Engineer: The target is a DUF4435 domain-containing protein from Campylobacterales: MRIILHEGKDDKKYIKRICKEFNIKVSDDNFYEMGDKSSFFKENSSAYEYIKNNPRVSKILFVLDADYEKNDSKYGGYDNCEREIIKIRNNLKLFDISDYCITCNPNTKDGYFETLFFSCVPDDLKKCYNEFMTCSGFKEKENYKTIMTKLHELSSPSKPYDYEHPNFEDIVEKLKNLFKEEN

The starting design is a 73-residue minibinder: KKKISKKMLREIIKFAYGFAKIAANGKGNLQDYYDDEDFDVDEGIEYLKKQKSPFGKLARKFAKLLIKYNQEN

Here is the predicted structure of the unmutated complex.
């Protein structure tokens, strides 16, 4: 049984969309919602007890946001997040059956899964978005992430969406490897 | 240039309309505009054309850019 550890419901939605475009069959049983980013780094998180007590689990993919170093000096940003996820994988003896994907803008190595989508949006649309968010009364939690993913969707007029963009290569490869048949 | 589909034009106009309405109201949730099954594209276009504020101009710019990318691809 293959398990994707992910932060929230939106991450699951994005992963399912990507899997559909690459004909990777997934079910709800393949997903374990961690609830927040901090749960990835706690050895006593319920996900790790579930894995420990479930001998059917044969492969694991950690999918977590990089976030920003300015928000968290220990876990924020790609490099800190990578260091700490490698540490937890080793401490739990999961290194040989697990891999990880840190979702962010690959150029800045920070942000969220939504900023990965936004990183693929054409520059003039990005500029227009930035002008709007600067001048508007929008509150961050209400709209900005939804706007990022919608701009990616609407700027890619045919399906599949532009998941062949180089910025998606890591997560697409990791998902393919997770569900690859073992001989 | 390809002709943009009626379905895609509708989605683009809904997106730009939602931006313009939320900016005029100072609050709102863009998802509520996406979920509007009764959205009238012609009314949305007319609303967007009438907006003179900087936010209304940006909403029209979004629509024009999104239409451009859909016609080129």
């Amino acid at each position: 049984m293959r398990i994707i550890l992910h932060e929230g419901k939106d991450d699951k939605k994005y992963i399912k969309r990507i899997c559909k475009e690459f004909n990777i069959k997934v079910s709800d049983d393949n997903f374990y919602e961690m609830g927040d980013k901090s749960s990835f780094f706690k050895e006593n998180s319920s996900a790790y007890e579930y894995i420990k007590n479930n001998p059917r689990v044969s492969k694991i993919l950690f999918v977590l946001d990089a976030d920003y170093e300015k928000n968290d000096s220990k876990y924020g940003g790609y490099d800190n997040c990578e260091r700490e996820i490698i540490k937890i994988r080793n401490n739990l003896k999961l290194f040989d059956i697990s891999d990880y994907c840190i979702t962010c803008n690959p150029n800045t190595k920070d942000g969220y899964f939504e900023t990965l989508f936004f990183s693929c949006v054409p520059d003039d649309l990005k500029k227009c978005y930035n002008e709007f968010m600067t001048c508007s009364g929008f509150k961050e939690k209400e709209n900005y992430k939804t706007i990022m993913t919608k701009l990616h969707e609407l700027s890619s007029p045919s399906k599949p969406y532009d998941y062949e963009h180089p910025n998606f290569e890591d997560i697409v490869e990791k998902l393919k490897n997770l569900f690859k048949e073992e001989n | 240039k390809k002709k943009i589909s009626k379905k895609m034009l509708r989605e683009i106009i809904k997106f730009a309309y939602g931006f313009a309405k939320i900016a005029a109201n100072g609050k709102g949730n863009l998802q509520d505009y996406y979920d509007d099954e009764d959205f009238d594209v012609d009314e949305g276009i007319e609303y967007l054309k009438k907006q003179k504020s900087p936010f209304g101009k940006l909403a029209r710019k979004f629509a024009k850019l999104l239409i451009k990318y859909n016609q080129e691809n």

How does it sit on the target?

Analyst: The structures and binding effects here are all computed, not measured. Binder helix 1 lays F15 and F19 against a largely hydrophobic surface that includes the target's F132, I147, L151 and L154. Helix 4 runs alongside, with F62, L65 and L66 gathered around the target's L125 and C128. Helix 2 and the loop before it reach the target's N143, T146 and K150. This design is our first reference, and a mutation is carried forward only if it improves on the reference.

Engineer: Binder M8, in helix 1, only grazes the target's L154. Would M8R be expected to raise or lower binding?

Analyst: Raise it, most likely, so this mutant becomes the reference. Arginine rests against the target's L154 and hydrogen-bonds to the backbone of E153, L154 and S156. Carbonyls exposed at the end of a helix probably suit its donor groups, which methionine lacks.

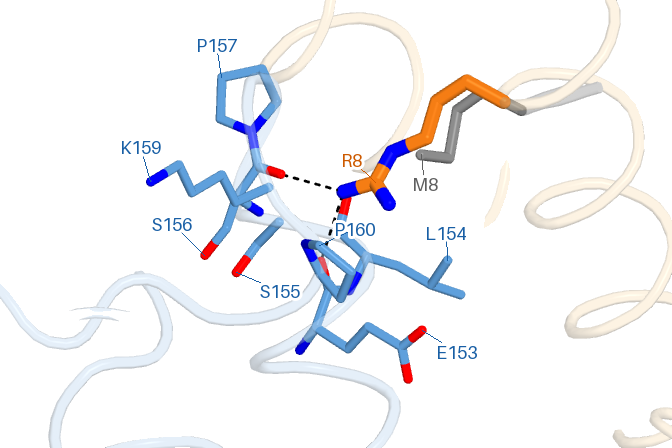
M8R is shown with the old side chain in gray, the new one in orange and target residues, including E153, L154 and S156, in blue. The close-ups each come from a single predicted structure, whose polar contacts are dashed; the discussion ignores those that don't recur across predictions.

Engineer: In the same helix, F15 contacts the target's I147, K150, L151 and L154. What does F15L do?

Analyst: It is predicted to impair binding. Leucine only brushes L151 and L154, and seems too small to cover the patch that the ring spans.

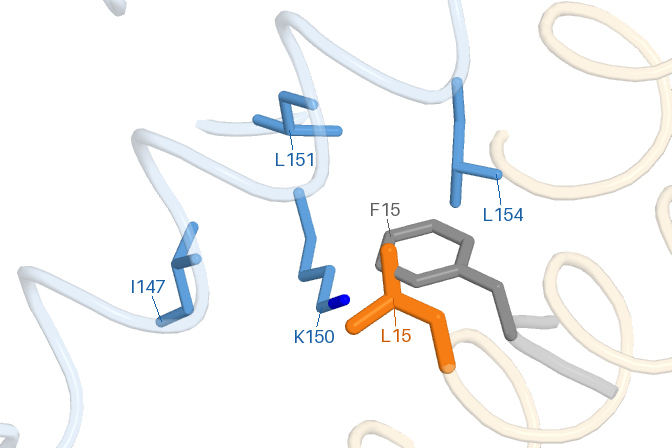
F15L is shown beside target residues I147, K150, L151 and L154.

Engineer: L58, in binder helix 4, lies against the target's E131 and F132. Summarise the consequence of L58Y.

Analyst: Essentially unaltered binding, as modelled. Tyrosine adds the target's C128 and C135 and a hydrogen bond to E131, while binder F62 loses the target's L125. The gains and the loss may cancel.

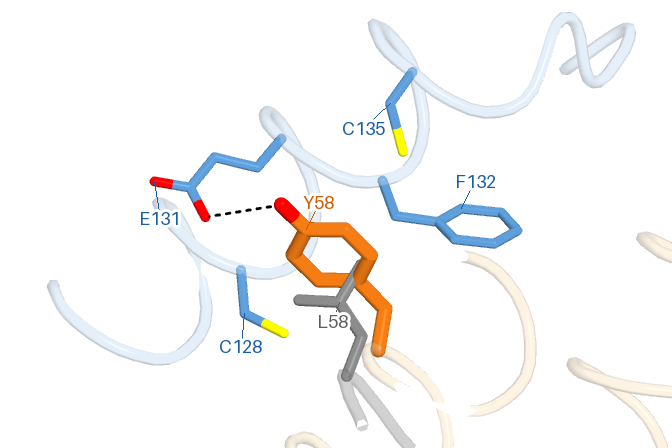
L58Y is shown with target residues C128, E131, F132 and C135.

Engineer: The binder's terminal N73 has no stable contact in the reference. Does N73Q gain or lose affinity?

Analyst: Neither; predicted affinity is about the same. Glutamine reaches the target's P157, but a contact from a presumably mobile chain end may be worth little.

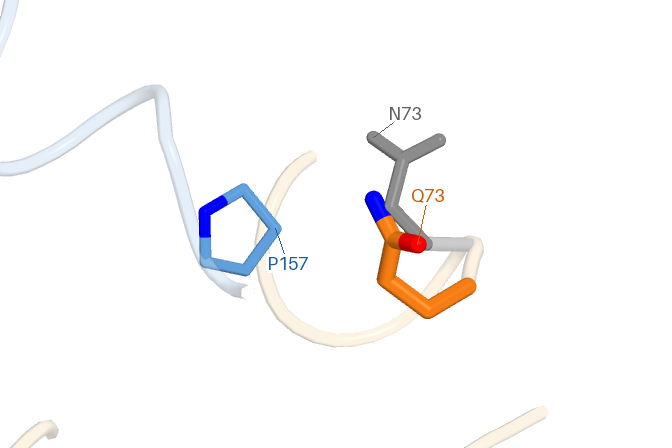
N73Q is shown near target residue P157.

Engineer: Binder N70, in helix 4, hydrogen-bonds to the backbone of the target's L154. Should N70Y raise or lower binding?

Analyst: Lower it, by the prediction. Tyrosine gives up that bond and just skims the target's P157, and binder R8 loses some of its contacts too. New contacts from binder K2 and Y34 apparently cannot compensate.

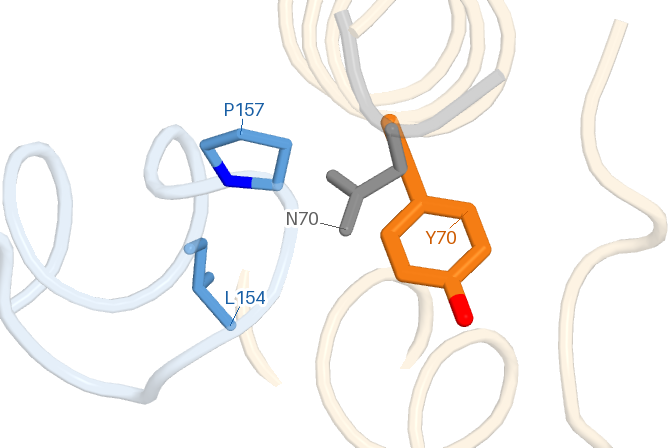
N70Y is shown with target residues L154 and P157.

Engineer: Midway along helix 4, F62 nestles among the target's L125, C128, Y129 and L151. Explain what F62Y does.

Analyst: It impairs modelled binding. The tyrosine cannot be placed reliably, so contacts offer no explanation, though a hydroxyl may be costly to bury in such nonpolar surroundings.

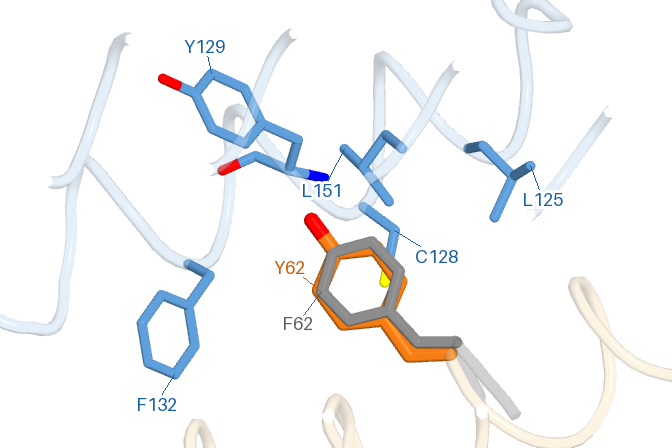
F62Y is shown among target residues L125, C128, Y129, F132 and L151.

Engineer: Back at binder N70, with its bond to the target's L154 backbone, what is the consequence of N70M?

Analyst: Greatly reduced binding is predicted. Where the methionine sits is uncertain, but its side chain cannot donate that hydrogen bond, which is plausibly part of the cost.

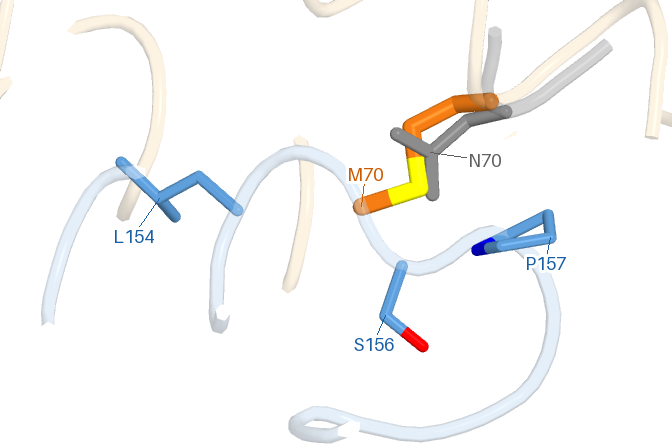
N70M is shown with target residues L154, S156 and P157.

Engineer: K61, in binder helix 4, leans on the target's C128. Does the K61M mutant gain or lose affinity?

Analyst: It loses computed affinity. Methionine still touches C128, so the contacts don't account for the drop. Lysine's charge or its compatibility with water might matter here.

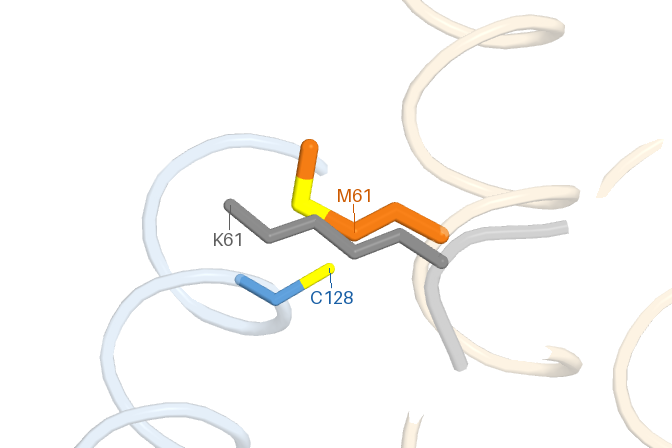
K61M is shown next to target residue C128.

Engineer: Binder F62 has the target's L125, C128, Y129 and L151 around its ring. Would F62S raise or lower binding?

Analyst: It is expected to lower it. Serine keeps only faint contact with L125 and C128. Taken with the tyrosine mutant, this suggests the site needs a side chain that is both large and nonpolar.

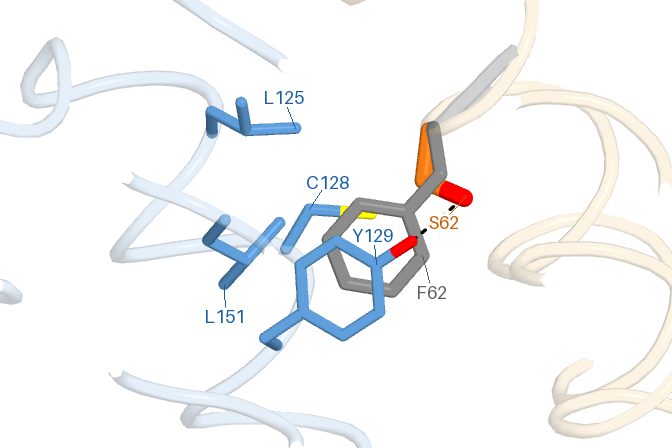
F62S is shown among target residues L125, C128, Y129 and L151.

Engineer: A turn further along, binder L65 meets the target's D124 and L125. What does L65F do to binding?

Analyst: It severely impairs it in the prediction. No dependable position emerges for the ring, so crowding in a space that fits leucine is only a guess.

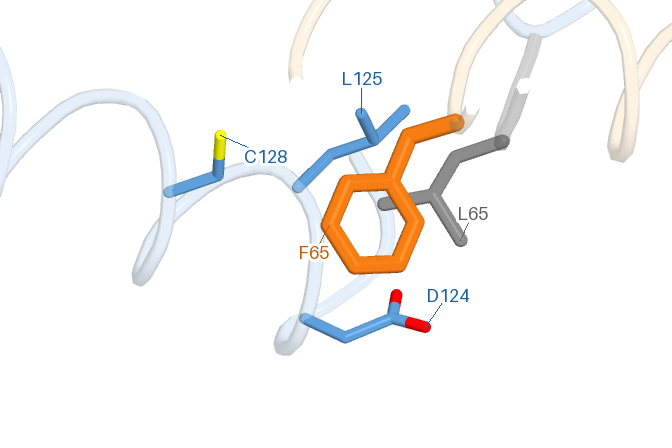
L65F is shown with target residues D124, L125 and C128.

Engineer: Its neighbour L66 sits against the target's L125, L154 and S155. Summarise the effect of L66F.

Analyst: Reduced binding, as computed. Phenylalanine keeps those partners and adds the target's L151, but binder F15 loses its own contact with L151. The larger ring may be competing with F15 for room.

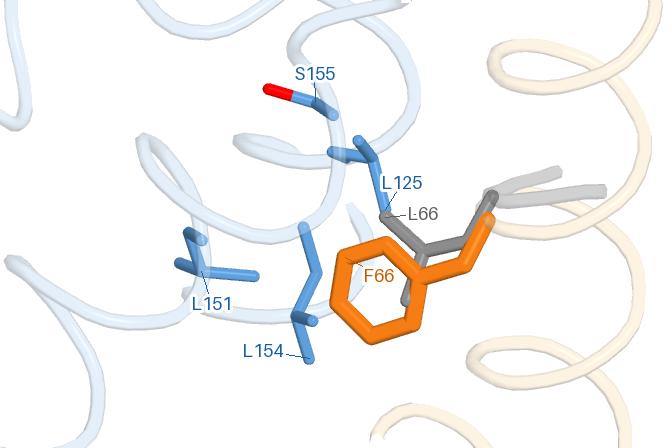
L66F is shown with target residues L125, L151, L154 and S155.

Engineer: Returning to binder L58, beside the target's E131 and F132, does L58R gain or lose affinity?

Analyst: It is predicted to lose affinity. Arginine retains both contacts and even forms a salt bridge with E131, while nearby packing shifts, with the target's C135 passing from binder F55 to P54. Since uncharged tyrosine is tolerated, partly burying a charge may cost more than the bridge returns.

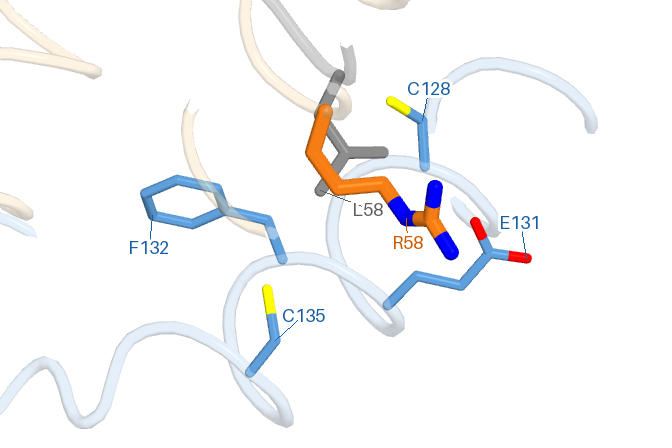
L58R is shown with target residues C128, E131, F132 and C135.

Engineer: N70L replaces the binder asparagine that bonds to the target's L154 backbone. Would that raise or lower binding relative to the reference?

Analyst: Lower it, according to the prediction. Leucine touches the target's S155, but the bond is gone, and binder R8 and L65 stop packing against the target's L154 and D124, respectively. As with tyrosine and methionine, the missing amide is the likely cause.

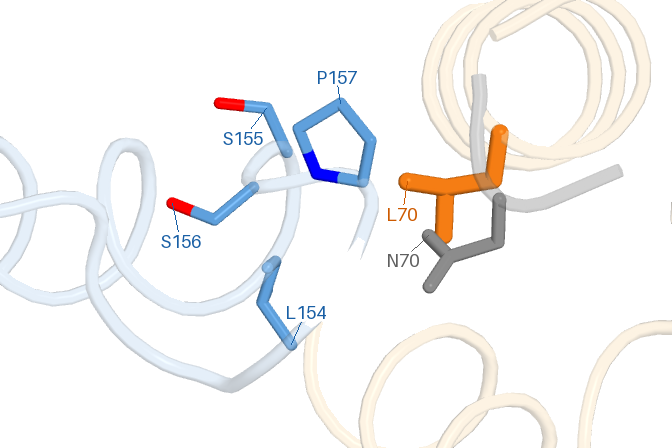
N70L is shown with target residues L154, S155, S156 and P157.

Engineer: Binder L66 contacts the target's L125, L154 and S155. Explain what L66P does.

Analyst: It sharply impairs predicted binding, and the proline's placement is unresolved. Proline lacks the backbone NH that a helix relies on, so it may distort helix 4 as well as remove leucine's packing.

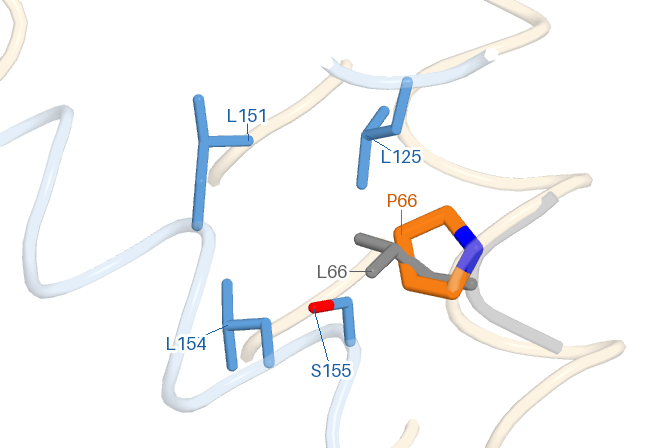
L66P is shown with target residues L125, L151, L154 and S155.

Engineer: Near the start of binder helix 4, F55 touches the target's F132, C135 and S136 in the reference. What is the consequence of F55L?

Analyst: Modelled binding is about the same. Leucine reaches the same partners, which suggests the aromatic ring is dispensable.

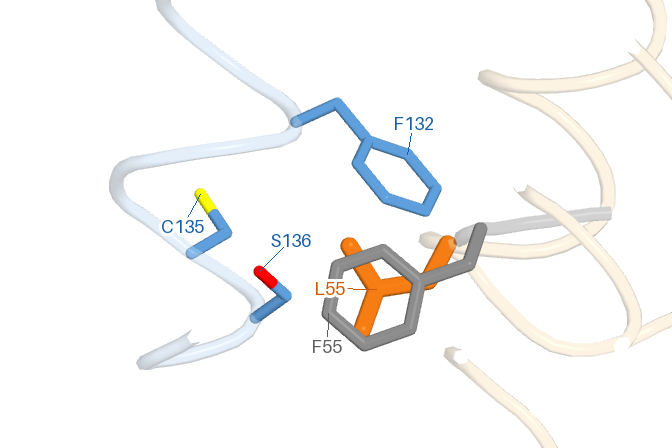
F55L is shown beside target residues F132, C135 and S136.

Engineer: In binder helix 1, F19 rests on the target's F132 and I147. Does F19L gain or lose affinity?

Analyst: It gains predicted affinity, making M8R/F19L the reference. Leucine keeps both partners and adds the target's F138, while binder F62 picks up the target's F132 and binder L66 its L151. A smaller side chain here may let both helices settle more closely.

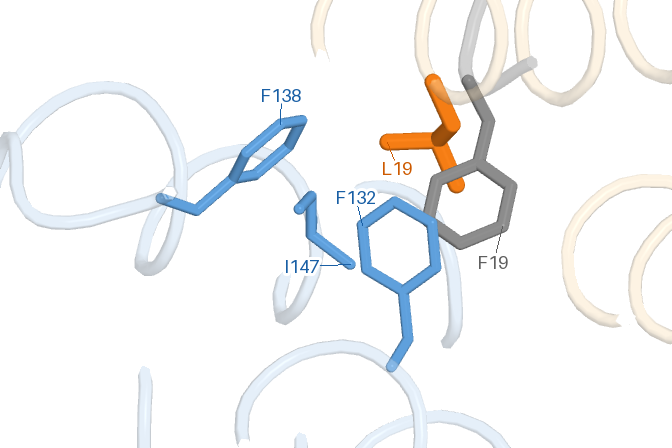
F19L is shown with target residues F132, F138 and I147.

Engineer: Binder E11, also in helix 1, makes only glancing contact with the target's L154. Would E11D raise or lower binding?

Analyst: Neither; it is expected to leave binding much as it is. Aspartate touches L154 just as lightly, and binder L30 gains contact with the target's I147. Shortening a peripheral side chain while keeping its charge probably changes little.

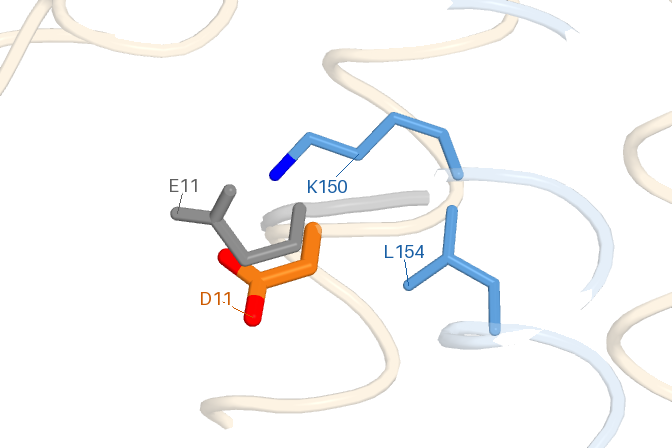
E11D is shown near target residues K150 and L154.

Engineer: Binder F55 now lies against the target's C135 and S136. Summarise the consequence of F55A.

Analyst: Enhanced binding is predicted, and the mutation is kept. Alanine contacts the target's F132 and S136, and binder P54 meets the target's C135. Leucine makes no real difference in the earlier reference, so it may take a much smaller side chain to let this end of the helix approach.

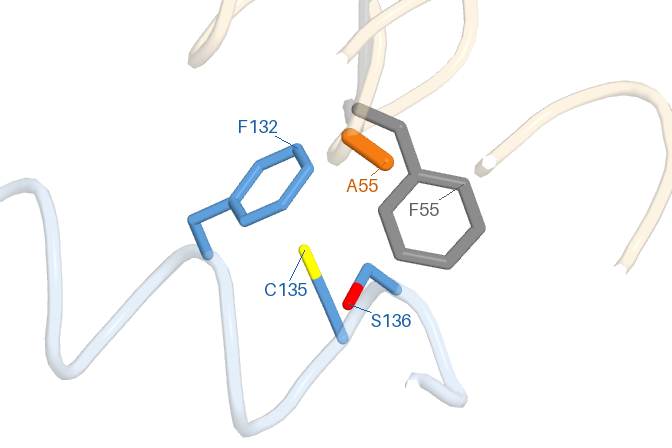
F55A is shown beside target residues F132, C135 and S136.

Engineer: Which design ranks best overall?

Analyst: M8R/F19L/F55A, whose predicted binding is far better than that of the start and whose interface is modelled with confidence. Its sequence is: KKKISKKRLREIIKFAYGLAKIAANGKGNLQDYYDDEDFDVDEGIEYLKKQKSPAGKLARKFAKLLIKYNQEN

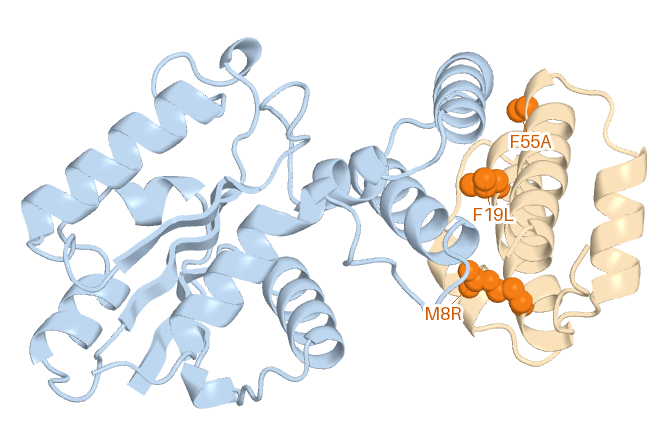
The whole complex is shown with the target in pale blue, the binder in pale orange and the M8R/F19L/F55A side chains as orange spheres.

Engineer: What does this target want from a binder?

Analyst: The predictions favor a closely fitted hydrophobic face over the target's L125, C128, F132, I147, L151 and L154. On the binder, that means phenylalanine at 15 and 62, leucine at 19, 65 and 66, and a small residue such as alanine at 55. Position 58 accepts leucine or tyrosine.

They also favor hydrogen-bond donors facing the target's backbone around L154, supplied by binder R8 and N70, and lysine over methionine at binder position 61. Binder positions 11 and 73 tolerate conservative changes. Binder G28 and Y69 hydrogen-bond to the target's N143 and D124, respectively, though no mutant tests their importance.

The binder changes to avoid, going by the predictions, are shrinking 15 or 62, adding a hydroxyl at 62, enlarging 65 or 66 to phenylalanine, putting proline at 66 or arginine at 58, and trading the amide at 70 for a hydrophobic or aromatic side chain.